# Reshaping a Nanobody Interface on the RNase E Inhibitor RraB

The surface covered here belongs to the ribonuclease E inhibitor RraB from Chitinophaga, a member of a family that restrains the RNA-cutting enzyme RNase E. The binder is a nanobody, which meets this surface through its three variable loops, CDR1 to CDR3. All structures and outcomes below come from computation, not measurement, and real binding may differ.

Target, RraB: MTEKEVLIKKVVNEQLENIDGIISILGKKGKTEGSELLLLFYFFSSEENKLKVLENRLLNLGFTEEDLYEDEGDFSLDIEYETRFSKKSIVDIITTVSTLCVELDVEFDGWEAEV
Starting binder, the first template: QVQLVESGGGSVQAGGSLRLSCAASGQPPKLRVYGWFRQAPGKEREGVAALSINYGFTYYADSVKGRFTVSLDNAKNTVYLQMNSLKPEDTALYYCAAVRHGFNILPVYNRRTYWGQGTQVTVSA

Here is the predicted structure of the unmutated complex.
Amino acid sequence: MTEKEVLIKKVVNEQLENIDGIISILGKKGKTEGSELLLLFYFFSSEENKLKVLENRLLNLGFTEEDLYEDEGDFSLDIEYETRFSKKSIVDIITTVSTLCVELDVEFDGWEAEV
Amino acid sequence: QVQLVESGGGSVQAGGSLRLSCAASGQPPKLRVYGWFRQAPGKEREGVAALSINYGFTYYADSVKGRFTVSLDNAKNTVYLQMNSLKPEDTALYYCAAVRHGFNILPVYNRRTYWGQGTQVTVSA
């Protein structure tokens, strides 16, 4: 396993910490398996160009509602992804996003789900 | 700039209680998850408790479950840590921390985290 692959797994594990608990909370908030789920993603970098590259990659993957802005002496990218509520769908997109962040040297600040 | 300010630390005998406060100030982004951490001399900083504002759930370290309660007072924009049945091993410098996004701050890793300066808690036998 390459150093990048090790780092990708680390980021994925961190972002999916307690994923079963998260799924349970979303269910209690009214989400049912297979229903629409809007995921919110947050990134930052000291280098605006890295976020522009990430933004283009995510837009090509069907992400929407991008907002790239200067924030707290850094740059931030907020972006959305609509998917179906399932553990597999969430794990797959988090893995894809984490991989891109490591490849592009962008900080993956976090993700949320609209409820 | 976002600043977290802790208060409420002090000295107390074993079995006593303390209530720590954490307030965010400045022109902040909205802070969504708060956490309490502690560090005893010669030990690693450890997570104690966390509160997700948007999702309404809490987390506790096993060593404090049933004794500590994290809560939010929306009217005062203040997060509290109520510490009951205090033990000498609870002696530490307690830190408030917050993040803008996510479900949990424990563990804190690869995230834009805002930290307070800490407040000392000392529990004597």

Residues are numbered sequentially along each chain. The covered surface has three parts. A helix offers the greasy side chains I22 and I25, with polar N18 nearby. Neighboring strands carry aromatic Y42 and F44 beside the acids D71 and D74, with E72 close by. The chain's end supplies D109, W111, E112 and A113.

In the starting model, the binder's R32 formed a salt bridge with target E112, and R100 formed salt bridges with D71 and E72. Binder Y55 packed against I25 and hydrogen-bonded to the backbone of A113, while F57 also lay on I25. F103 reached I22, W111 and E112. R112 paired with D71 and D74, and Y114 hydrogen-bonded to E72. In each step below, one or more swaps were made in the template, the best design so far.

Step 1. The swaps were F to E at position 57 and V to T at position 108. Scoring them together suggests unchanged binding to the target, so the template stayed as it was. F57 had packed on target I25, and E57 was modelled against the same residue. Position 108 had no steady target contact before or after. Elsewhere, R100 lost its salt bridge with D71 but gained packing on Y42. The helix edge apparently tolerates an acid in place of the aromatic ring.

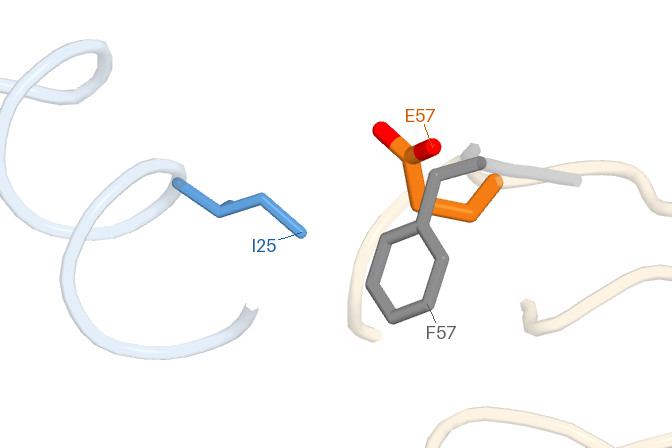
Close-up of F57E beside target residue I25, with the old side chain in gray, the new one in orange and the target in blue. These views use one predicted model apiece and draw its polar contacts as dashes; the text goes by what most predictions agree on, which may be fewer bonds.

Step 2. The swaps were P to V at position 29, F to E at position 57 and Y to D at position 109. Carrying all three, the binder forms a predicted interaction stronger than that of the template, so all three were carried forward. P29 had made only slight contact with target E72, whereas V29 packed on Y69. E57 again lay on I25, and D109 gave up the tyrosine's contact with E14. The binder also settled into a shifted pose, where R100 paired with D78 and N54 hydrogen-bonded to the backbone of V115. V29 may help by setting a greasy side chain against an aromatic one, but the three swaps were not separated.

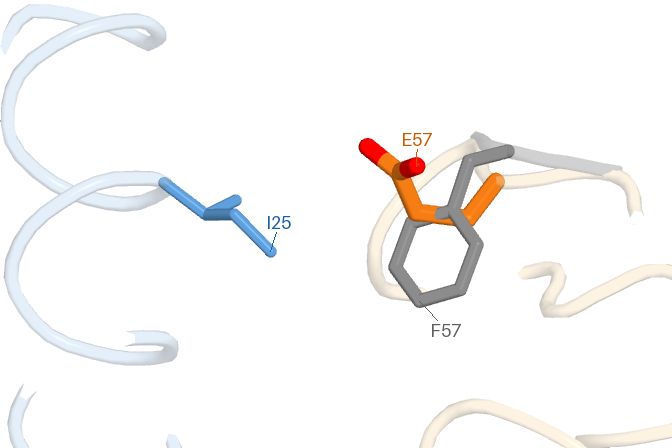
Close-up of F57E beside target residue I25, with the old binder laid onto the new pose.

Step 3. The swaps were N to L at position 54, Y to F at position 55 and Y to R at position 114. With them, the binder may well bind the target far less avidly, by the model's estimate, and the template was kept. N54 had packed on target E112 and hydrogen-bonded to the backbone of A113 and V115. Y55 had shared the A113 backbone and packed on I22, I25, E112 and V115, while Y114 had hydrogen-bonded to D71. The model could not place any of the three new side chains reliably. Leucine and phenylalanine lack the polar groups they replaced, a likely part of the loss.

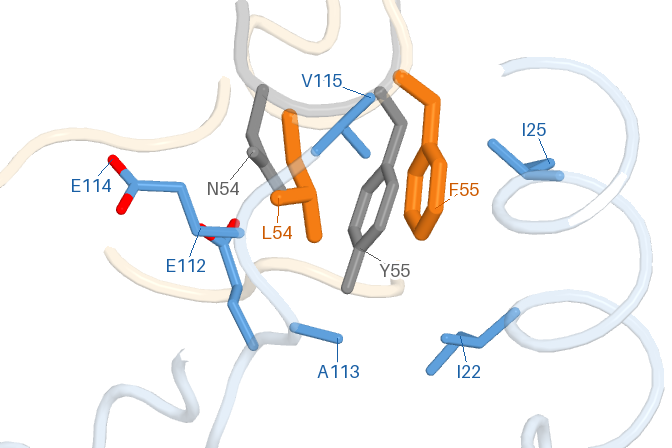
Close-up of Y55F and N54L near target residues I22, I25, E112, A113, E114 and V115, with the variant laid onto the earlier design's pose.

Step 4. The swaps were R to K at position 32 and Y to F at position 114. Introducing both is predicted to lower binding to the target severely, and neither was kept. K32 preserved the salt bridge with target E112 but not the arginine's packing there. F114 had no steady contact, whereas Y114 had hydrogen-bonded to D71 and packed on it. The pose shifted, and N54 lost its contacts with E112 and the A113 backbone. Losing the tyrosine's hydroxyl is a plausible contributor, though the pair cannot be untangled.

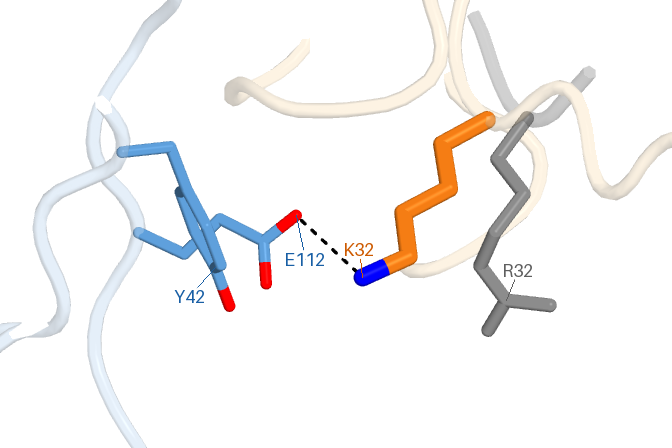
Close-up of R32K near target residues Y42 and E112, with the old binder laid onto the new pose.

Step 5. The swaps were V to A at position 99 and F to L at position 103. If tested together, they should come out well ahead of the template, according to the prediction, and both were carried forward. Position 99 had no steady target contact either way. F103 had packed on I22 and I25, while the smaller L103 kept only I25. The binder's backbone at R112 gained a hydrogen bond to D109. These modest changes do not explain so large a gain, nor do they show which swap produced it.

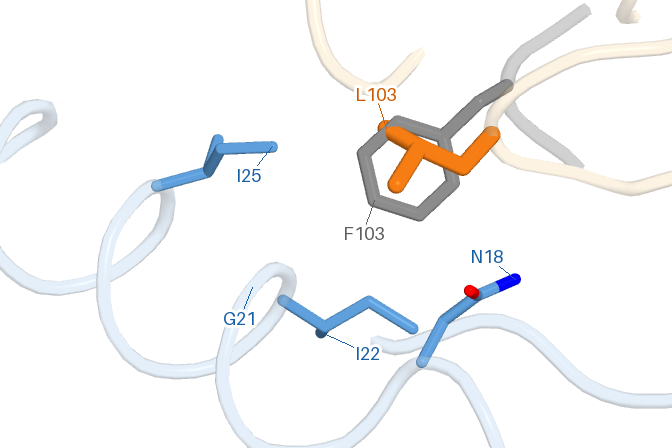
Close-up of F103L near target residues N18, G21, I22 and I25.

Step 6. The single swap was N to R at position 54. Binding to the target after this change: sharply reduced, tentatively, in the model's ranking, so N54 stayed. The asparagine had packed on E112, hydrogen-bonded to it, and also hydrogen-bonded to the backbone of A113 and V115. The arginine's position could not be predicted with confidence. Its greater bulk probably suits this spot poorly, even with an acid nearby.

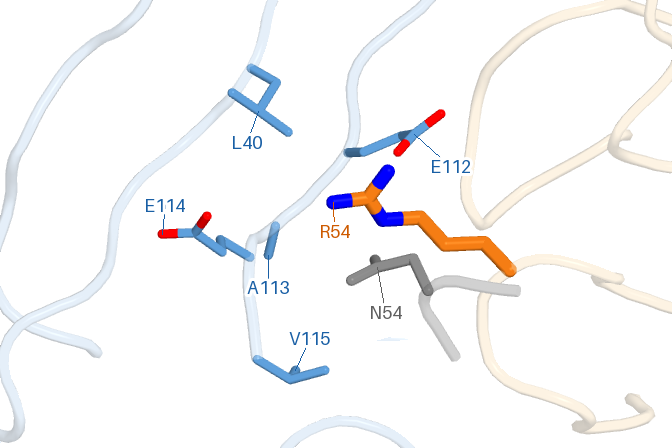
Close-up of N54R near target residues L40, E112, A113, E114 and V115.

Step 7. The swaps were N to R at position 54, H to S at position 101 and R to K at position 112. Scoring the trio suggests much poorer predicted binding to the target, and the template stood. This time R54 was placed, in a salt bridge with E112, but the asparagine's hydrogen bonds to the A113 and V115 backbone were gone. S101 kept packing on Y42 and G110 while losing H101's contacts with D109 and E112. K112 still paired with D74 but no longer with D71. A new charge pair evidently did not make up for the combined losses.

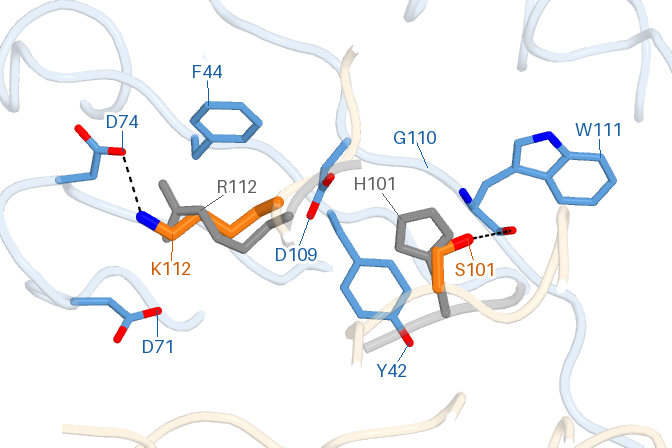
Close-up of R112K and H101S near target residues Y42, F44, D71, D74, D109, G110 and W111.

Step 8. The single swap was L to I at position 103. Carrying it, the binder forms a predicted interaction weaker than that of the template, and L103 was retained. Leucine had packed on I25 alone, whereas isoleucine touched N18, I22 and I25. More contact thus came with a poorer ranking, and the contacts do not say why.

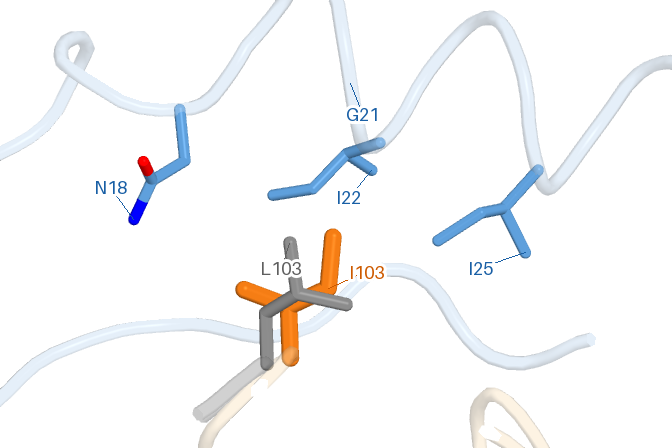
Close-up of L103I near target residues N18, G21, I22 and I25.

Step 9. The swaps were L to D at position 103 and R to Y at position 111. With both, the binder may well bind the target far less avidly, the model predicts, and both were dropped. L103 had packed on I25. D103 lost that packing, although the binder's backbone there gained a hydrogen bond to N18. Residue 111 made only marginal contact with D109 before and after. A charged side chain is likely a poor match for the greasy isoleucines, but the swap at 111 was not tested separately.

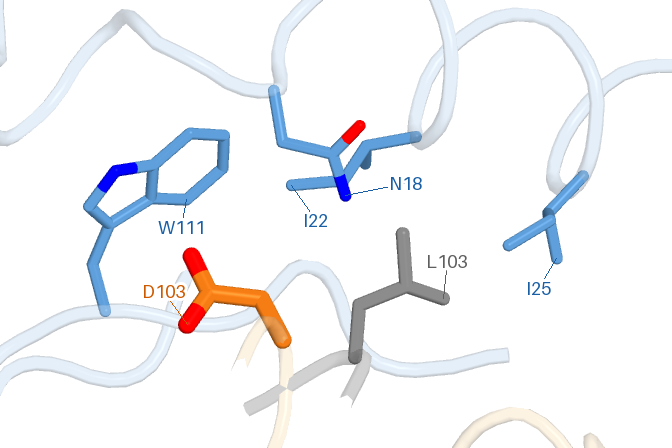
Close-up of L103D near target residues N18, I22, I25 and W111.

Step 10. The single swap was R to G at position 32. Introducing it is predicted to lower binding to the target drastically, so R32 remained. The arginine had packed on E112 and formed a salt bridge with it, and glycine, with no side chain, made no steady contact. The pose moved as well. N54 lost its hydrogen bonds to the A113 and V115 backbone, while E57 found a salt bridge with K28. Removing the positive charge facing E112 is the likeliest source of the damage.

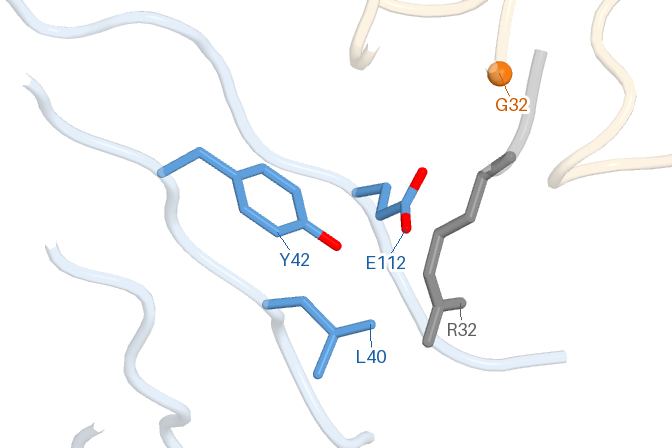
Close-up of R32G near target residues L40, Y42 and E112.

Step 11. The swaps were Y to F at position 55, R to P at position 100 and H to S at position 101. If tested together, they should come out far behind the template, as modelled, and none was adopted. Y55 had bonded to the A113 backbone, R100 had paired with D78 and D109, and H101 had packed on Y42 and hydrogen-bonded to D109. None of the replacements could be placed with certainty. All three remove polar or charged groups, which may matter here, but the blame cannot be divided.

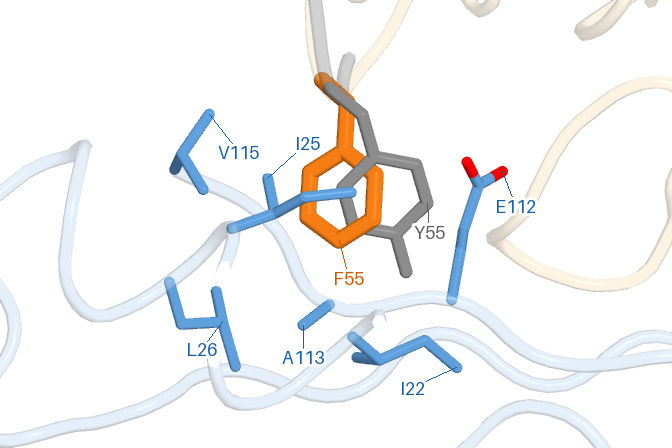
Close-up of Y55F near target residues I22, I25, L26, E112, A113 and V115.

Step 12. The swaps were G to S at position 102 and R to N at position 111. Binding to the target after the pair: greatly reduced, tentatively, by prediction, and the template was unchanged. The binder's backbone at 102 kept its hydrogen bond to E112, and N111 grazed D109 much as R111 had. Nearby, L103 left I25 and packed on Q15 instead. Serine's added bulk may have disturbed the loop, though this remains a guess.

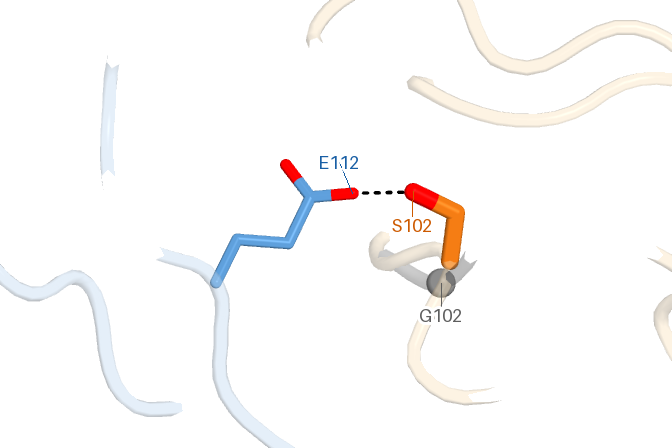
Close-up of G102S near target residue E112.

Step 13. The swaps were N to L at position 54, Y to H at position 55 and Y to F at position 114. Scoring the set suggests far poorer predicted binding to the target, and the template was kept. The originals had supplied hydrogen bonds to E112, to the A113 and V115 backbone, and to D71. None of the new side chains had a dependable position. Leucine and phenylalanine cannot replace the lost hydrogen bonds with their side chains, which probably contributes.

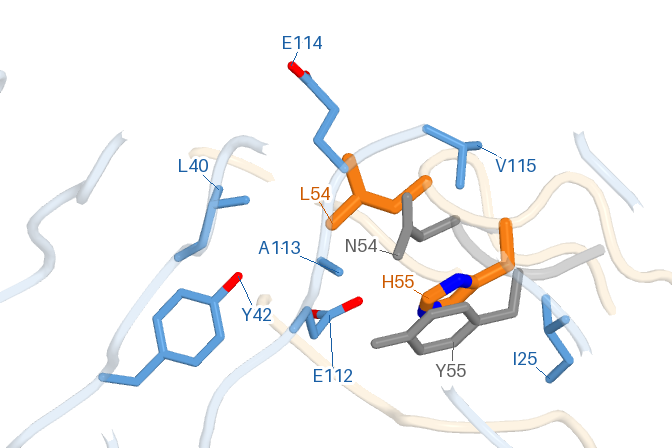
Close-up of N54L and Y55H near target residues I25, L40, Y42, E112, A113, E114 and V115.

Step 14. The swaps were Y to H at position 55 and L to V at position 103. Carrying both, the binder forms a predicted interaction far weaker than that of the template, so neither was kept. Y55 had packed on I22, I25, E112 and V115, but H55 only brushed E114. V103 likewise had only a faint contact with N18, in place of L103's packing on I25. The pose shifted, and R32 exchanged its salt bridge with E112 for one with D78. The smaller side chains plausibly fill less of the greasy patch.

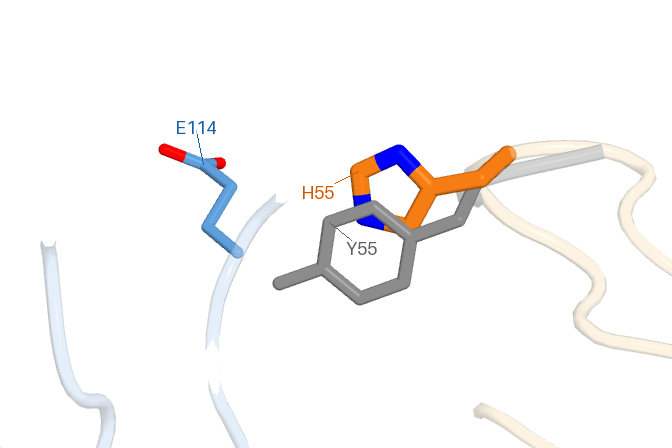
Close-up of Y55H near target residue E114, with the old binder laid onto the new pose.

Step 15. The swaps were V to S at position 29, N to L at position 54 and E to V at position 57. With them, the binder may well bind the target much less avidly, on the model's evidence, and all were set aside. S29 lost V29's packing on Y69. L54 still packed on E112 but gave up every hydrogen bond made by N54, and V57 barely met I25. The pose moved, and R100 traded D78 for D71. The lost hydrogen bonds at 54 are one likely cause among several.

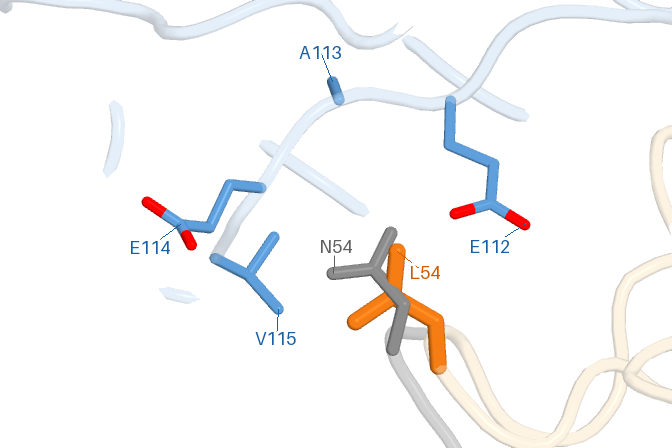
Close-up of N54L near target residues E112, A113, E114 and V115.

Step 16. The single swap was R to Q at position 100. Introducing it is predicted to raise binding to the target, and Q100 was carried forward. The arginine had packed on Y42, hydrogen-bonded to Y69 and formed salt bridges with D78 and D109. Glutamine kept the packing and the Y69 bond, and it hydrogen-bonded to D78 without a charge. L103 now reached I22 too. The contacts do not fully explain why giving up two salt bridges helped.

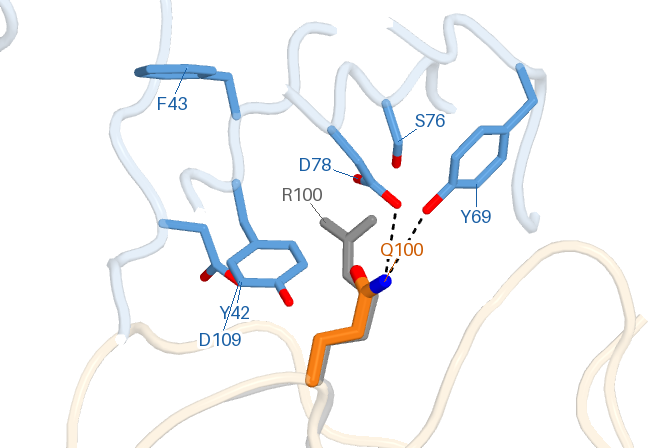
Close-up of R100Q near target residues Y42, F43, Y69, S76, D78 and D109.

Step 17. The swaps were R to Y at position 32 and Y to V at position 55. If tested together, they should come out far behind the template, the model indicates, and both were rejected. R32 had held its salt bridge with E112, and Y55 its packing on the isoleucines and its bond to the A113 backbone. Neither new side chain was confidently located. Tyrosine lacks arginine's positive charge and valine lacks tyrosine's ring and hydroxyl, so both losses may count.

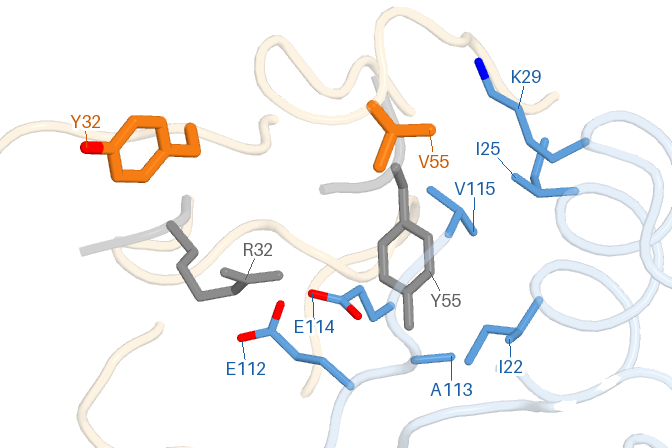
Close-up of Y55V and R32Y near target residues I22, I25, K29, E112, A113, E114 and V115.

Step 18. The single swap was H to A at position 101. Binding to the target after this change: heavily reduced, tentatively, as predicted, and H101 stayed. Histidine had packed on Y42, D109, G110 and E112 and hydrogen-bonded to D109 and its backbone. Alanine kept only Y42 and G110. N54 also lost its hydrogen bond to E112, as did the binder's backbone at G102. Alanine's small, nonpolar side chain probably cannot do histidine's work.

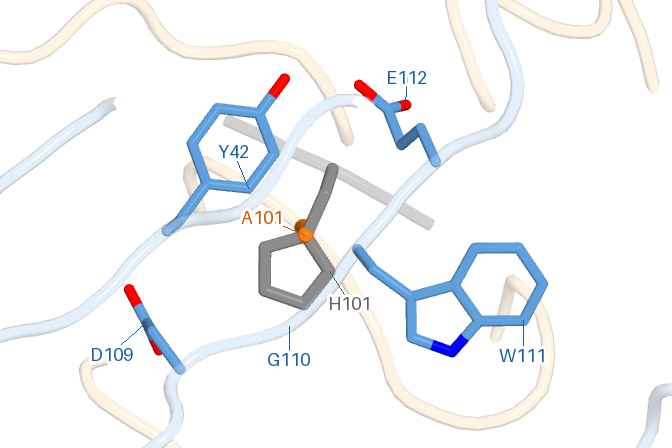
Close-up of H101A near target residues Y42, D109, G110, W111 and E112.

The template from step 16 was therefore the overall best, and it ranked far better than the starting design in the predictions. It differs from the start by V29, E57, A99, Q100, L103 and D109.

Final binder: QVQLVESGGGSVQAGGSLRLSCAASGQPVKLRVYGWFRQAPGKEREGVAALSINYGETYYADSVKGRFTVSLDNAKNTVYLQMNSLKPEDTALYYCAAAQHGLNILPVDNRRTYWGQGTQVTVSA

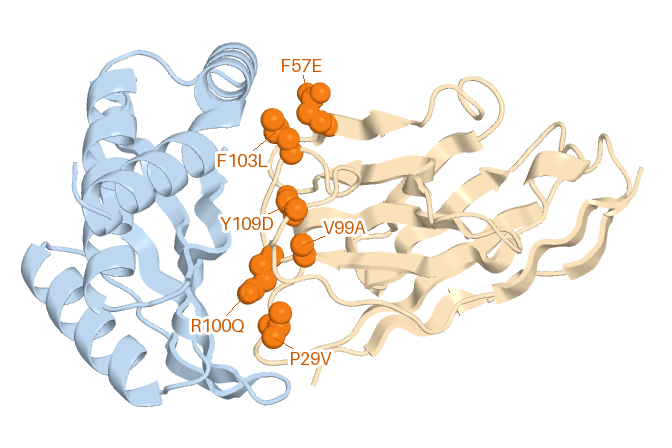
The whole final complex, with the target in pale blue, the binder in pale orange and the side chains that differ from the start as orange spheres.

What does this target want from a binder? The predictions favor a positive charge at position 32 facing E112. Removing it alone was costly, and even lysine fared badly, though alongside another swap. At 54 they favor a compact polar side chain that can reach E112 and the A113 and V115 backbone. Arginine failed there alone, and leucine failed in every combination tried. H101 also appears important, since alanine alone lost much of the predicted binding.

Beside the helix isoleucines, leucine is favored at 103. Isoleucine ranked lower by itself, while aspartate and valine did poorly in combinations. Tyrosine looks best at 55 and 114, where every replacement came with a large loss, but never as a lone change. R112 makes several contacts with the acidic strands, yet its one replacement was also part of a group. Position 57 seems more forgiving, having accepted glutamate.

The acidic surface does not reward every positive charge, for neutral glutamine outranked arginine at 100. The predictions therefore advise against trading well-placed polar groups for greasy ones, putting charge against the isoleucines, or judging a swap by its number of contacts alone.